# A Nanobody Against a GIY-YIG Nuclease: Reading the Interface

A tryptophan flanked by two prolines sits near the tail end of the target, a GIY-YIG nuclease family protein from Nevskiaceae. That tail and a neighbouring strand made up most of the site for a designed nanobody.

Target sequence: MPDSPAPAPWYVYMLECTGDLLYTGVTPDVAQRFEKHRSGRGAAFTRINPPLRVLAALACENRSAALKAEAALKKRRRPAKLAWVRENPWPT

Starting nanobody: QVQLQESGGGLVQAGGSLRLSCAVSGSISRIVIMGWYRQAPGKQREFVASIFSDGSIYYRDSVKGRFTISRDNAKNTVYLQMNSLKPEDTAVYYCNAKVFLSAGSGVAKNYWGQGTQVTVSS

Structure prediction before any mutation:
Amino acid sequence: MPDSPAPAPWYVYMLECTGDLLYTGVTPDVAQRFEKHRSGRGAAFTRINPPLRVLAALACENRSAALKAEAALKKRRRPAKLAWVRENPWPT
Amino acid sequence: QVQLQESGGGLVQAGGSLRLSCAVSGSISRIVIMGWYRQAPGKQREFVASIFSDGSIYYRDSVKGRFTISRDNAKNTVYLQMNSLKPEDTAVYYCNAKVFLSAGSGVAKNYWGQGTQVTVSS
């Protein structure tokens, strides 16, 4: 068997939700996770505030790095979160 | 430590074609995503096209069927073939790359090119 390829990255991501609200999470697959949110199977927050689109995401080498980035991002106030969104556009 | 160089912009009449190139150089471990964005004067920068390391490709709806993104992994270069150009495609086109650096921290970095002007005359 061939040697393992580099592990697939994990992503810290941010969604735009109804009511001009922001949601932050982590996932190995942004498109799949977004569809779970859209179907109401993602999180309580996004069931109450339906997601409109993926605003931004940033690749991390592994889940631990993504969780650290998520925690740091969640602590930012809205202007800094929006600055992060502008710096890390997600192509959709 | 990472540089992106766009080329291929210019002036073209409506209905014409241009091909943009963006070469990535520097101490990178791997490229996760490459893509193209554009910005017209007085407007916000907008997504155009992207290609992921797994081969997935995405387009802004208004360019689907007219633009094609492709890459040459041996050259760390991405291309944007723009056909059936319209005046509303006029903008500065920016290449973006999301990369892990060779001496990186485990979080990817975004790098942007300086931009290349595309002008479509009627």

Every structure and outcome here came from computation, not experiment. A script chose the substitutions, building each candidate on the running best. Residues are numbered sequentially along each chain, not by an antibody scheme.

## CDR3 along the strand

Introduced into this binder, threonines in place of Ser50 and Gly106 were a predicted setback for binding. Position 50, in CDR2, still rested on the target's Pro91. Position 106, in CDR3, kept its backbone hydrogen bond with the target's Glu61 and added packing there, so the contacts did not explain the loss.

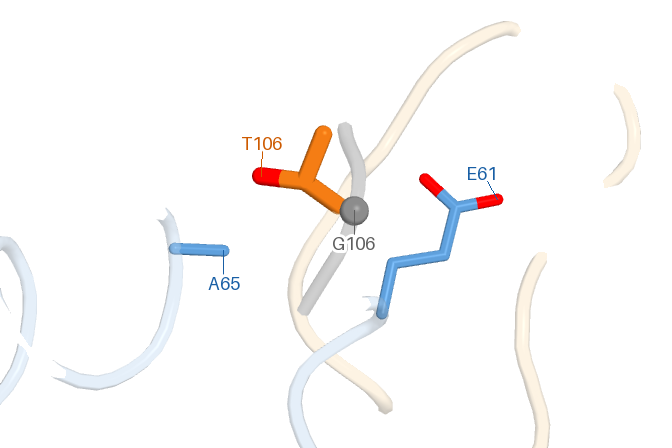
Threonine (orange) in place of Gly106 (gray), beside the target's Glu61 and Ala65 (blue). Throughout, dashed lines are the polar contacts of just the one model drawn; the description keeps to bonds found in a majority of the models.

The candidate with asparagine in place of Lys98 and glutamate in place of Val107, both in CDR3, was a better predicted binder and became the running best. Asn98 gave up lysine's hydrogen bond to the target's Pro89, while Glu107 stayed against target Leu58 and traded Cys60 for Ala69, in a helix. Binder residues 104 to 106 gained backbone hydrogen bonds to the target's Glu61, suggesting a better-seated loop.

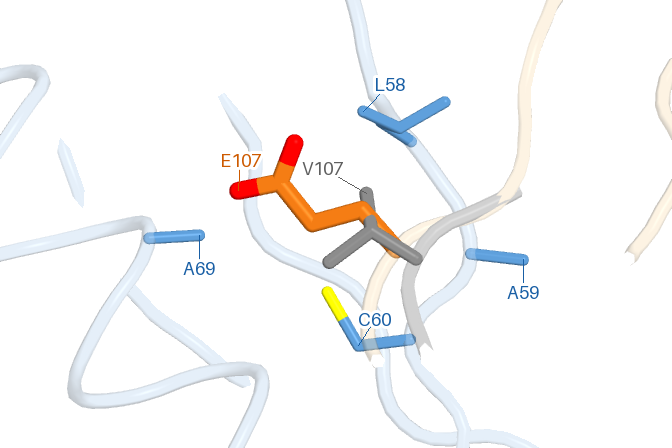
Glutamate in place of Val107, with target Leu58, Ala59, Cys60 and Ala69.

## Where CDR1 and CDR3 meet the target

Here's the takeaway for lysine in place of Val32 and isoleucine in place of Phe100: predicted binding deteriorated sharply. CDR1's Val32 and CDR3's Phe100 had both covered the target's Ala59, and no reliable binding arrangement emerged without them. A charge beside that nonpolar patch, or the loss of the ring, may have been responsible.

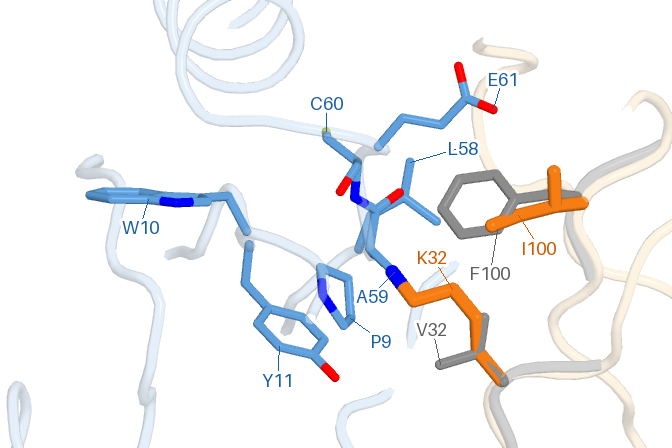
Lysine and isoleucine in place of Val32 and Phe100, overlaid on the earlier pose near target Pro9, Ala59 and Glu61.

With tyrosine in place of Phe100 and alanine in place of Asn110, the binder was expected to fall far short of the running best. It could not be placed with confidence. Asn110, in CDR3, had hydrogen-bonded to the target's Glu87 backbone and Asn88, which alanine's methyl group cannot do.

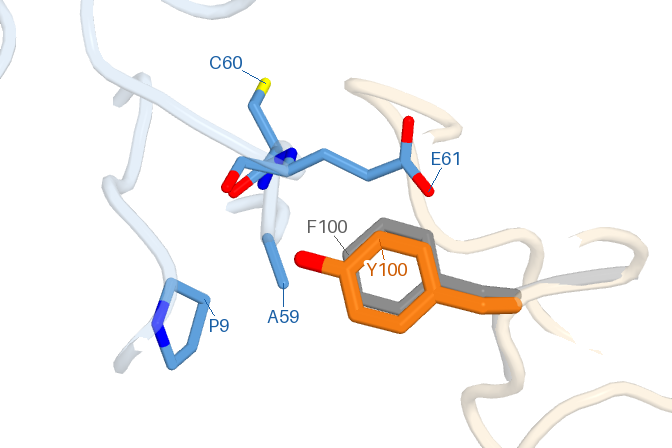
Tyrosine in place of Phe100, overlaid on the earlier pose near target Pro9 and Ala59 to Glu61.

The binder with leucine in place of Arg30 and methionine in place of Asn110 was predicted to bind far less avidly than the running best. Its placement was also uncertain. CDR1's Arg30 had touched the target's Ala6 and bonded to the Pro7 backbone, so both substitutions removed hydrogen-bonding side chains, a plausible cost.

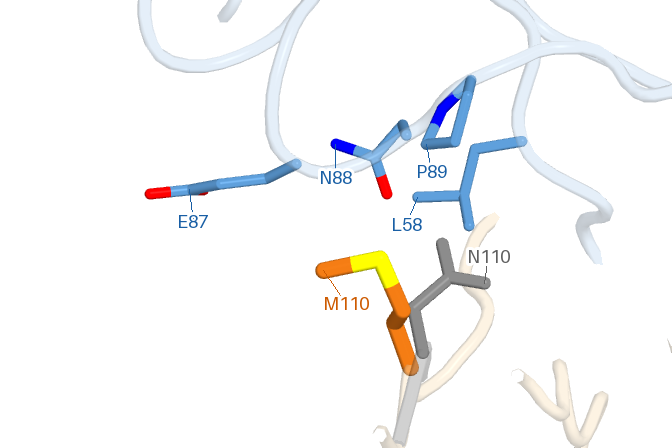
Methionine in place of Asn110, overlaid on the earlier pose near target Glu87, Asn88 and Pro89.

When leucine went in place of Ile33 and tyrosine in place of Phe100, modelled binding weakened. Tyr100 hydrogen-bonded to the backbone of the target's Cys60 and Glu61 but no longer covered Ala59. In CDR1, Leu33 only grazed target Pro91, and Arg30 lost its bond to target Pro7. The new bonds apparently did not repay those losses.

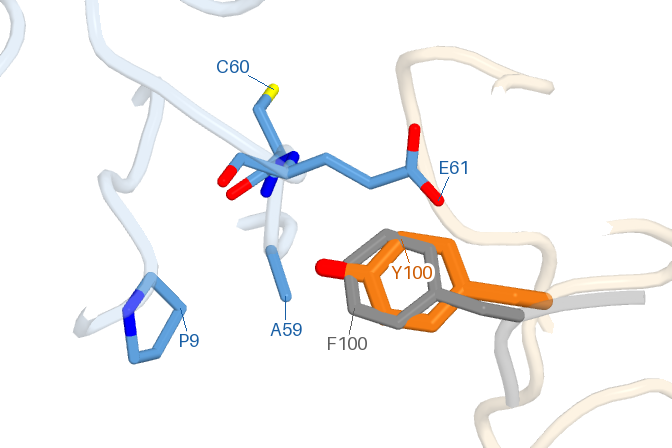
Tyrosine in place of Phe100, with target Pro9, Ala59, Cys60 and Glu61.

Introduced together, valine in place of Arg30 and asparagine in place of CDR3's Ala103 were a computed setback. Neither new residue held a lasting contact. Arginine's grip on the target's Ala6 and Pro7 disappeared, as did the bonds from binder Gly104 and Ser105 to target Glu61.

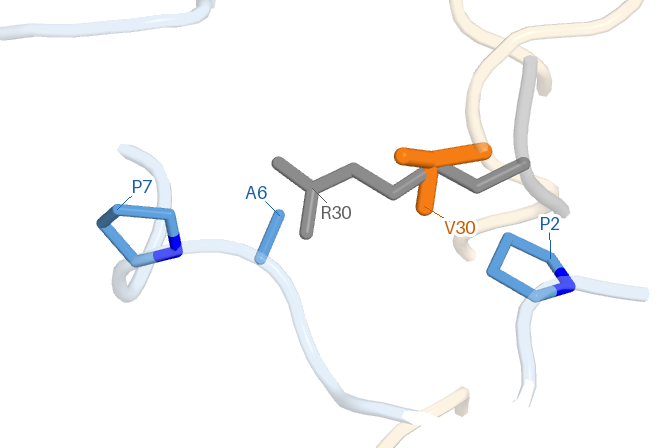
Valine in place of Arg30, with target Pro2, Ala6 and Pro7.

## Between the strand and the tail

The candidate with leucine in place of Ile33 and serine in place of Ala108 was a better predicted binder and became the running best. Leu33 lay against the target's Pro91, as isoleucine had. Ser108, in CDR3, kept alanine's packing and backbone pairing with target Ala59 and added a hydrogen bond to that backbone. The hydroxyl may have helped, though it was never tested alone.

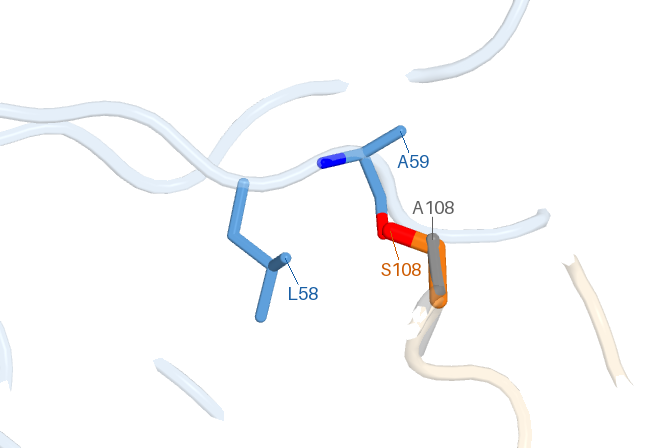
Serine in place of Ala108, with target Leu58 and Ala59.

For threonine in place of Tyr58 and lysine in place of Asn98, the takeaway was that predicted binding deteriorated. Lys98 bonded to the backbone of the target's Ala57 and Pro89 and leaned on Trp90, while CDR2's position 58 shifted from target Thr92 to Pro91. Losing the ring or partly burying a charge may have outweighed the added contacts.

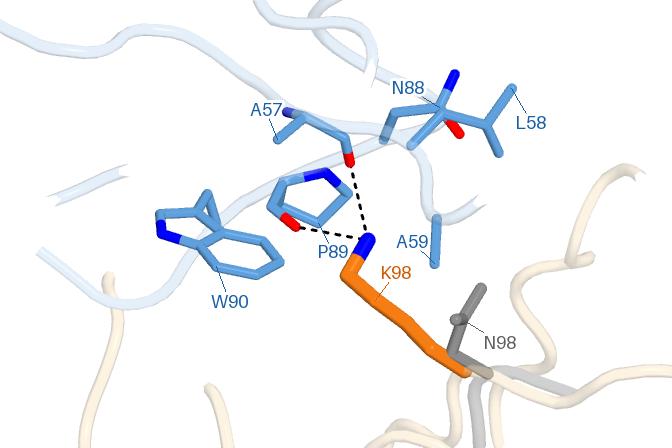
Lysine in place of Asn98, with target Ala57, Pro89 and Trp90.

With methionine in place of Ser50 and serine in place of Gly106, the binder was expected to underperform the running best badly. Ser50 had by now acquired a hydrogen bond to the target's Pro91 backbone, which methionine could not supply. Ser106 preserved the pairing with target Glu61, but binder Leu33 and Glu107 lost their packing against target Pro91 and Ala69, respectively.

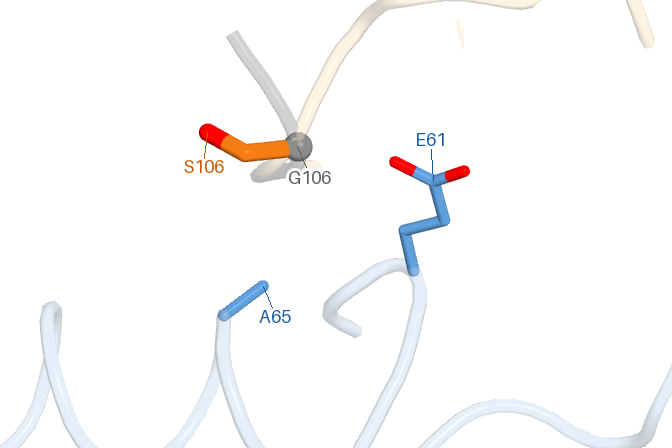
Serine in place of Gly106, with target Glu61 and Ala65.

The binder with serine in place of Tyr58 and phenylalanine in place of Gly106 was predicted to bind less avidly than the running best. Phe106 added packing against the target's Glu61. However, Ser58 gave up target Thr92 and Leu33 slipped off target Pro91, suggesting a looser hold on the tail.

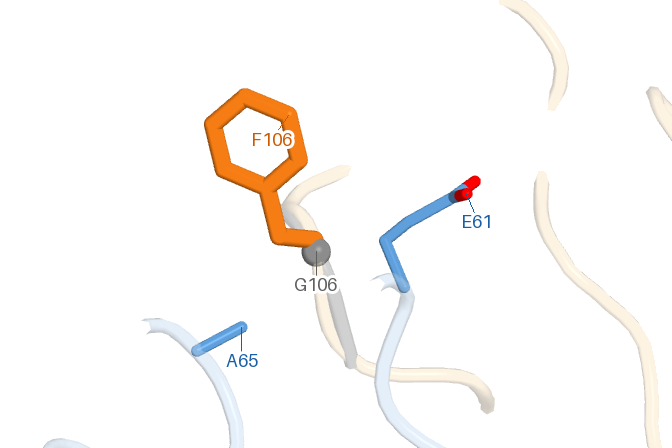
Phenylalanine in place of Gly106, with target Glu61 and Ala65.

When arginine went in place of Ser50 and alanine in place of Ser108, modelled binding weakened greatly. Arg50 reached the target's Trp90, but the serines' side-chain bonds to target Pro91 and Ala59 were gone, as was the bond from framework Arg45 to target Arg86. Small hydroxyls seemed better suited to these stretches of backbone.

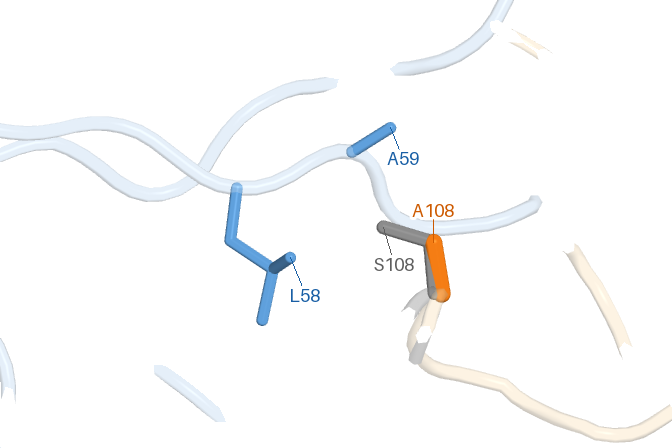
Alanine in place of Ser108, with target Leu58 and Ala59.

## Around the tail's prolines

Introduced into this binder, tyrosine in place of Leu33 and glycine in place of CDR3's Ser102 were a predicted improvement, and both were carried forward. Tyr33 sat against the target's Pro91, Gly102 brushed target Glu61, and Phe100 regained target Pro9, although Arg45 lost its bond to target Arg86. Aromatic rings often pack well on proline, but glycine's flexibility could equally have helped.

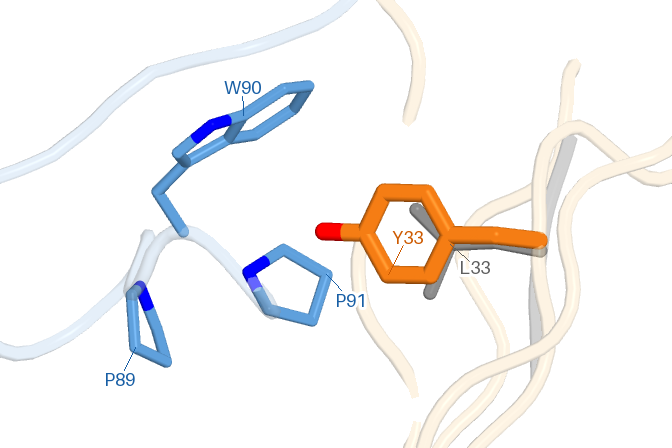
Tyrosine in place of Leu33, with target Pro89, Trp90 and Pro91.

Here's the takeaway for glutamate in place of Phe52 and arginine in place of Tyr58: computed binding deteriorated steeply. CDR2's Phe52 had spanned the target's Trp90, Pro91 and Thr92, whereas glutamate found no stable partner, probably a poor match for those rings. Arg58 bonded to the target's Pro91 backbone, but Ser50 stopped doing so.

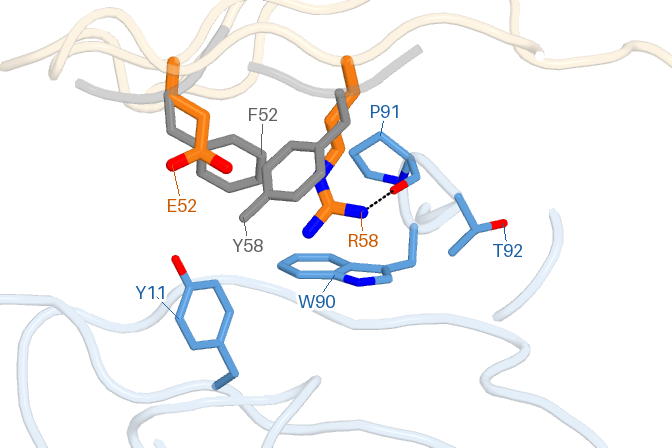
Glutamate and arginine in place of Phe52 and Tyr58, with target Trp90, Pro91 and Thr92.

With threonine in place of Tyr58 and leucine in place of Gly106, the binder was expected to underperform the running best. Leu106 reached the target's Ala65, and Arg30 formed a salt bridge with target Glu61. Perhaps more important, Thr58 only skimmed the tail, Phe52 lost target Thr92, and Glu107 lost target Ala69.

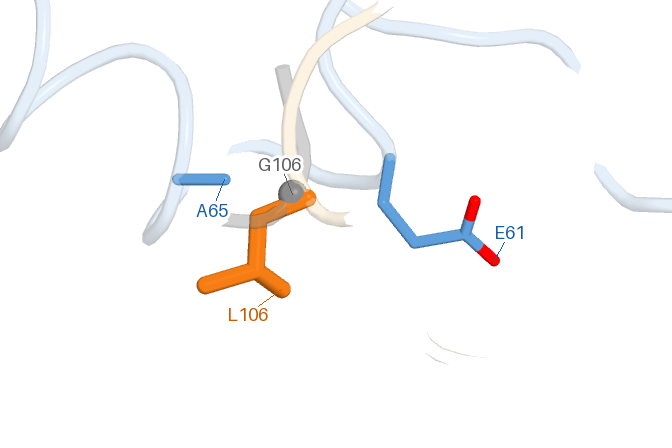
Leucine in place of Gly106, with target Glu61 and Ala65.

The binder with asparagine in place of Arg30 and threonine in place of Phe52 was predicted to bind far less avidly than the running best. Neither shorter side chain kept a steady contact, whether with the target's Ala6 or its tail. Phe100 also came away from target Pro9.

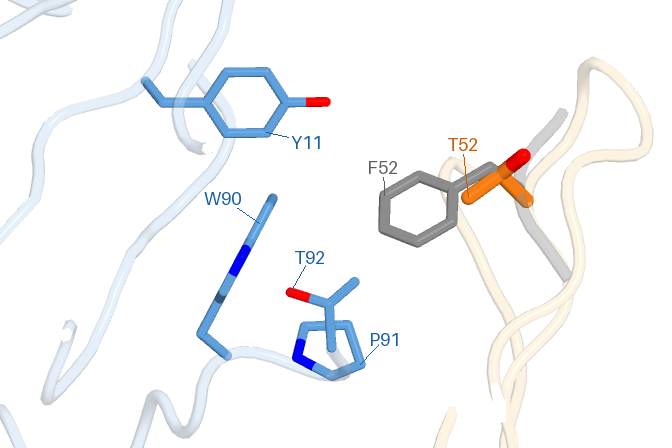
Threonine in place of Phe52, with target Trp90, Pro91 and Thr92.

## The helix beside CDR3

When methionine went in place of Gly106 and tyrosine in place of Glu107, modelled binding weakened. Both touched the target's Ala65, with Tyr107 also bonding to its backbone, and CDR1 gained contacts too. Asn110 lost its bond to target Asn88, but otherwise the contacts offered little explanation.

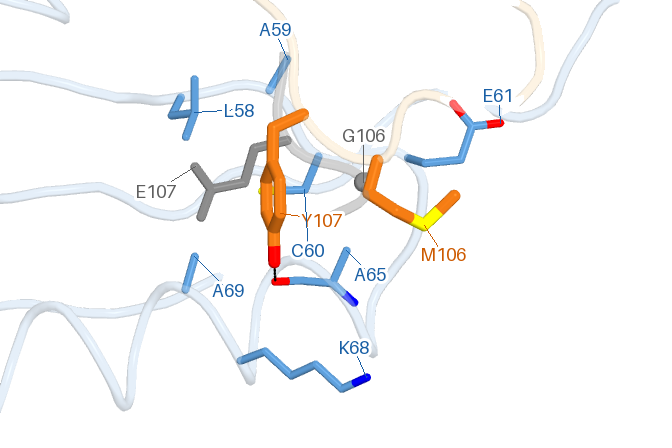
Methionine and tyrosine in place of Gly106 and Glu107, with target Leu58, Glu61, Ala65 and Ala69.

## The whole interface

The best design overall carried Tyr33, Asn98, Gly102, Glu107 and Ser108. It was predicted to bind far better than the starting nanobody, with a confidently modelled interface.

Final sequence: QVQLQESGGGLVQAGGSLRLSCAVSGSISRIVYMGWYRQAPGKQREFVASIFSDGSIYYRDSVKGRFTISRDNAKNTVYLQMNSLKPEDTAVYYCNANVFLGAGSGESKNYWGQGTQVTVSS

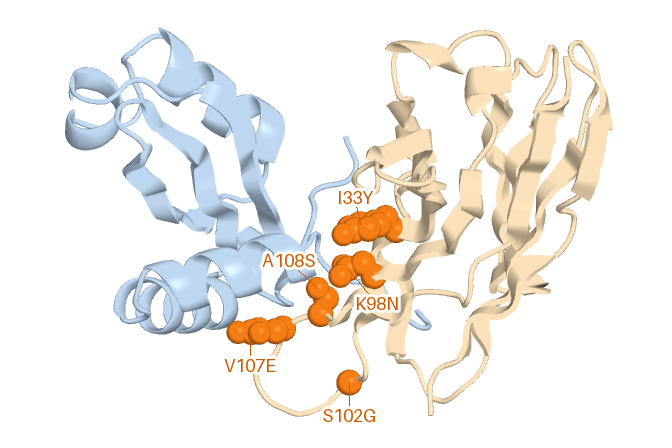
The final complex, with the target pale blue, the binder pale orange and substituted side chains as orange spheres.

Around the target's tail, from Pro89 to Thr92, the predictions favored an aromatic cradle: binder Tyr33, Phe52 and Tyr58, backed by the framework's untested Tyr37, Phe47 and Trp112, with little Ser50 bonding to the backbone. Along the target's Leu58 to Glu61, they favored nonpolar cover from binder Val32 and Phe100, backbone pairing through Gly106 and Ser108, and Glu107 reaching toward the helix. The binder's Asn110 supplied a polar link to target Glu87 and Asn88.

Because substitutions came in pairs, individual effects remained uncertain. Still, every candidate that replaced the binder's Arg30, Ser50, Phe52, Tyr58, Phe100, Gly106 or Asn110 fared worse. The predictions argued against stripping rings from the cradle, enlarging positions 50 and 106, or assuming that extra contacts alone would improve binding.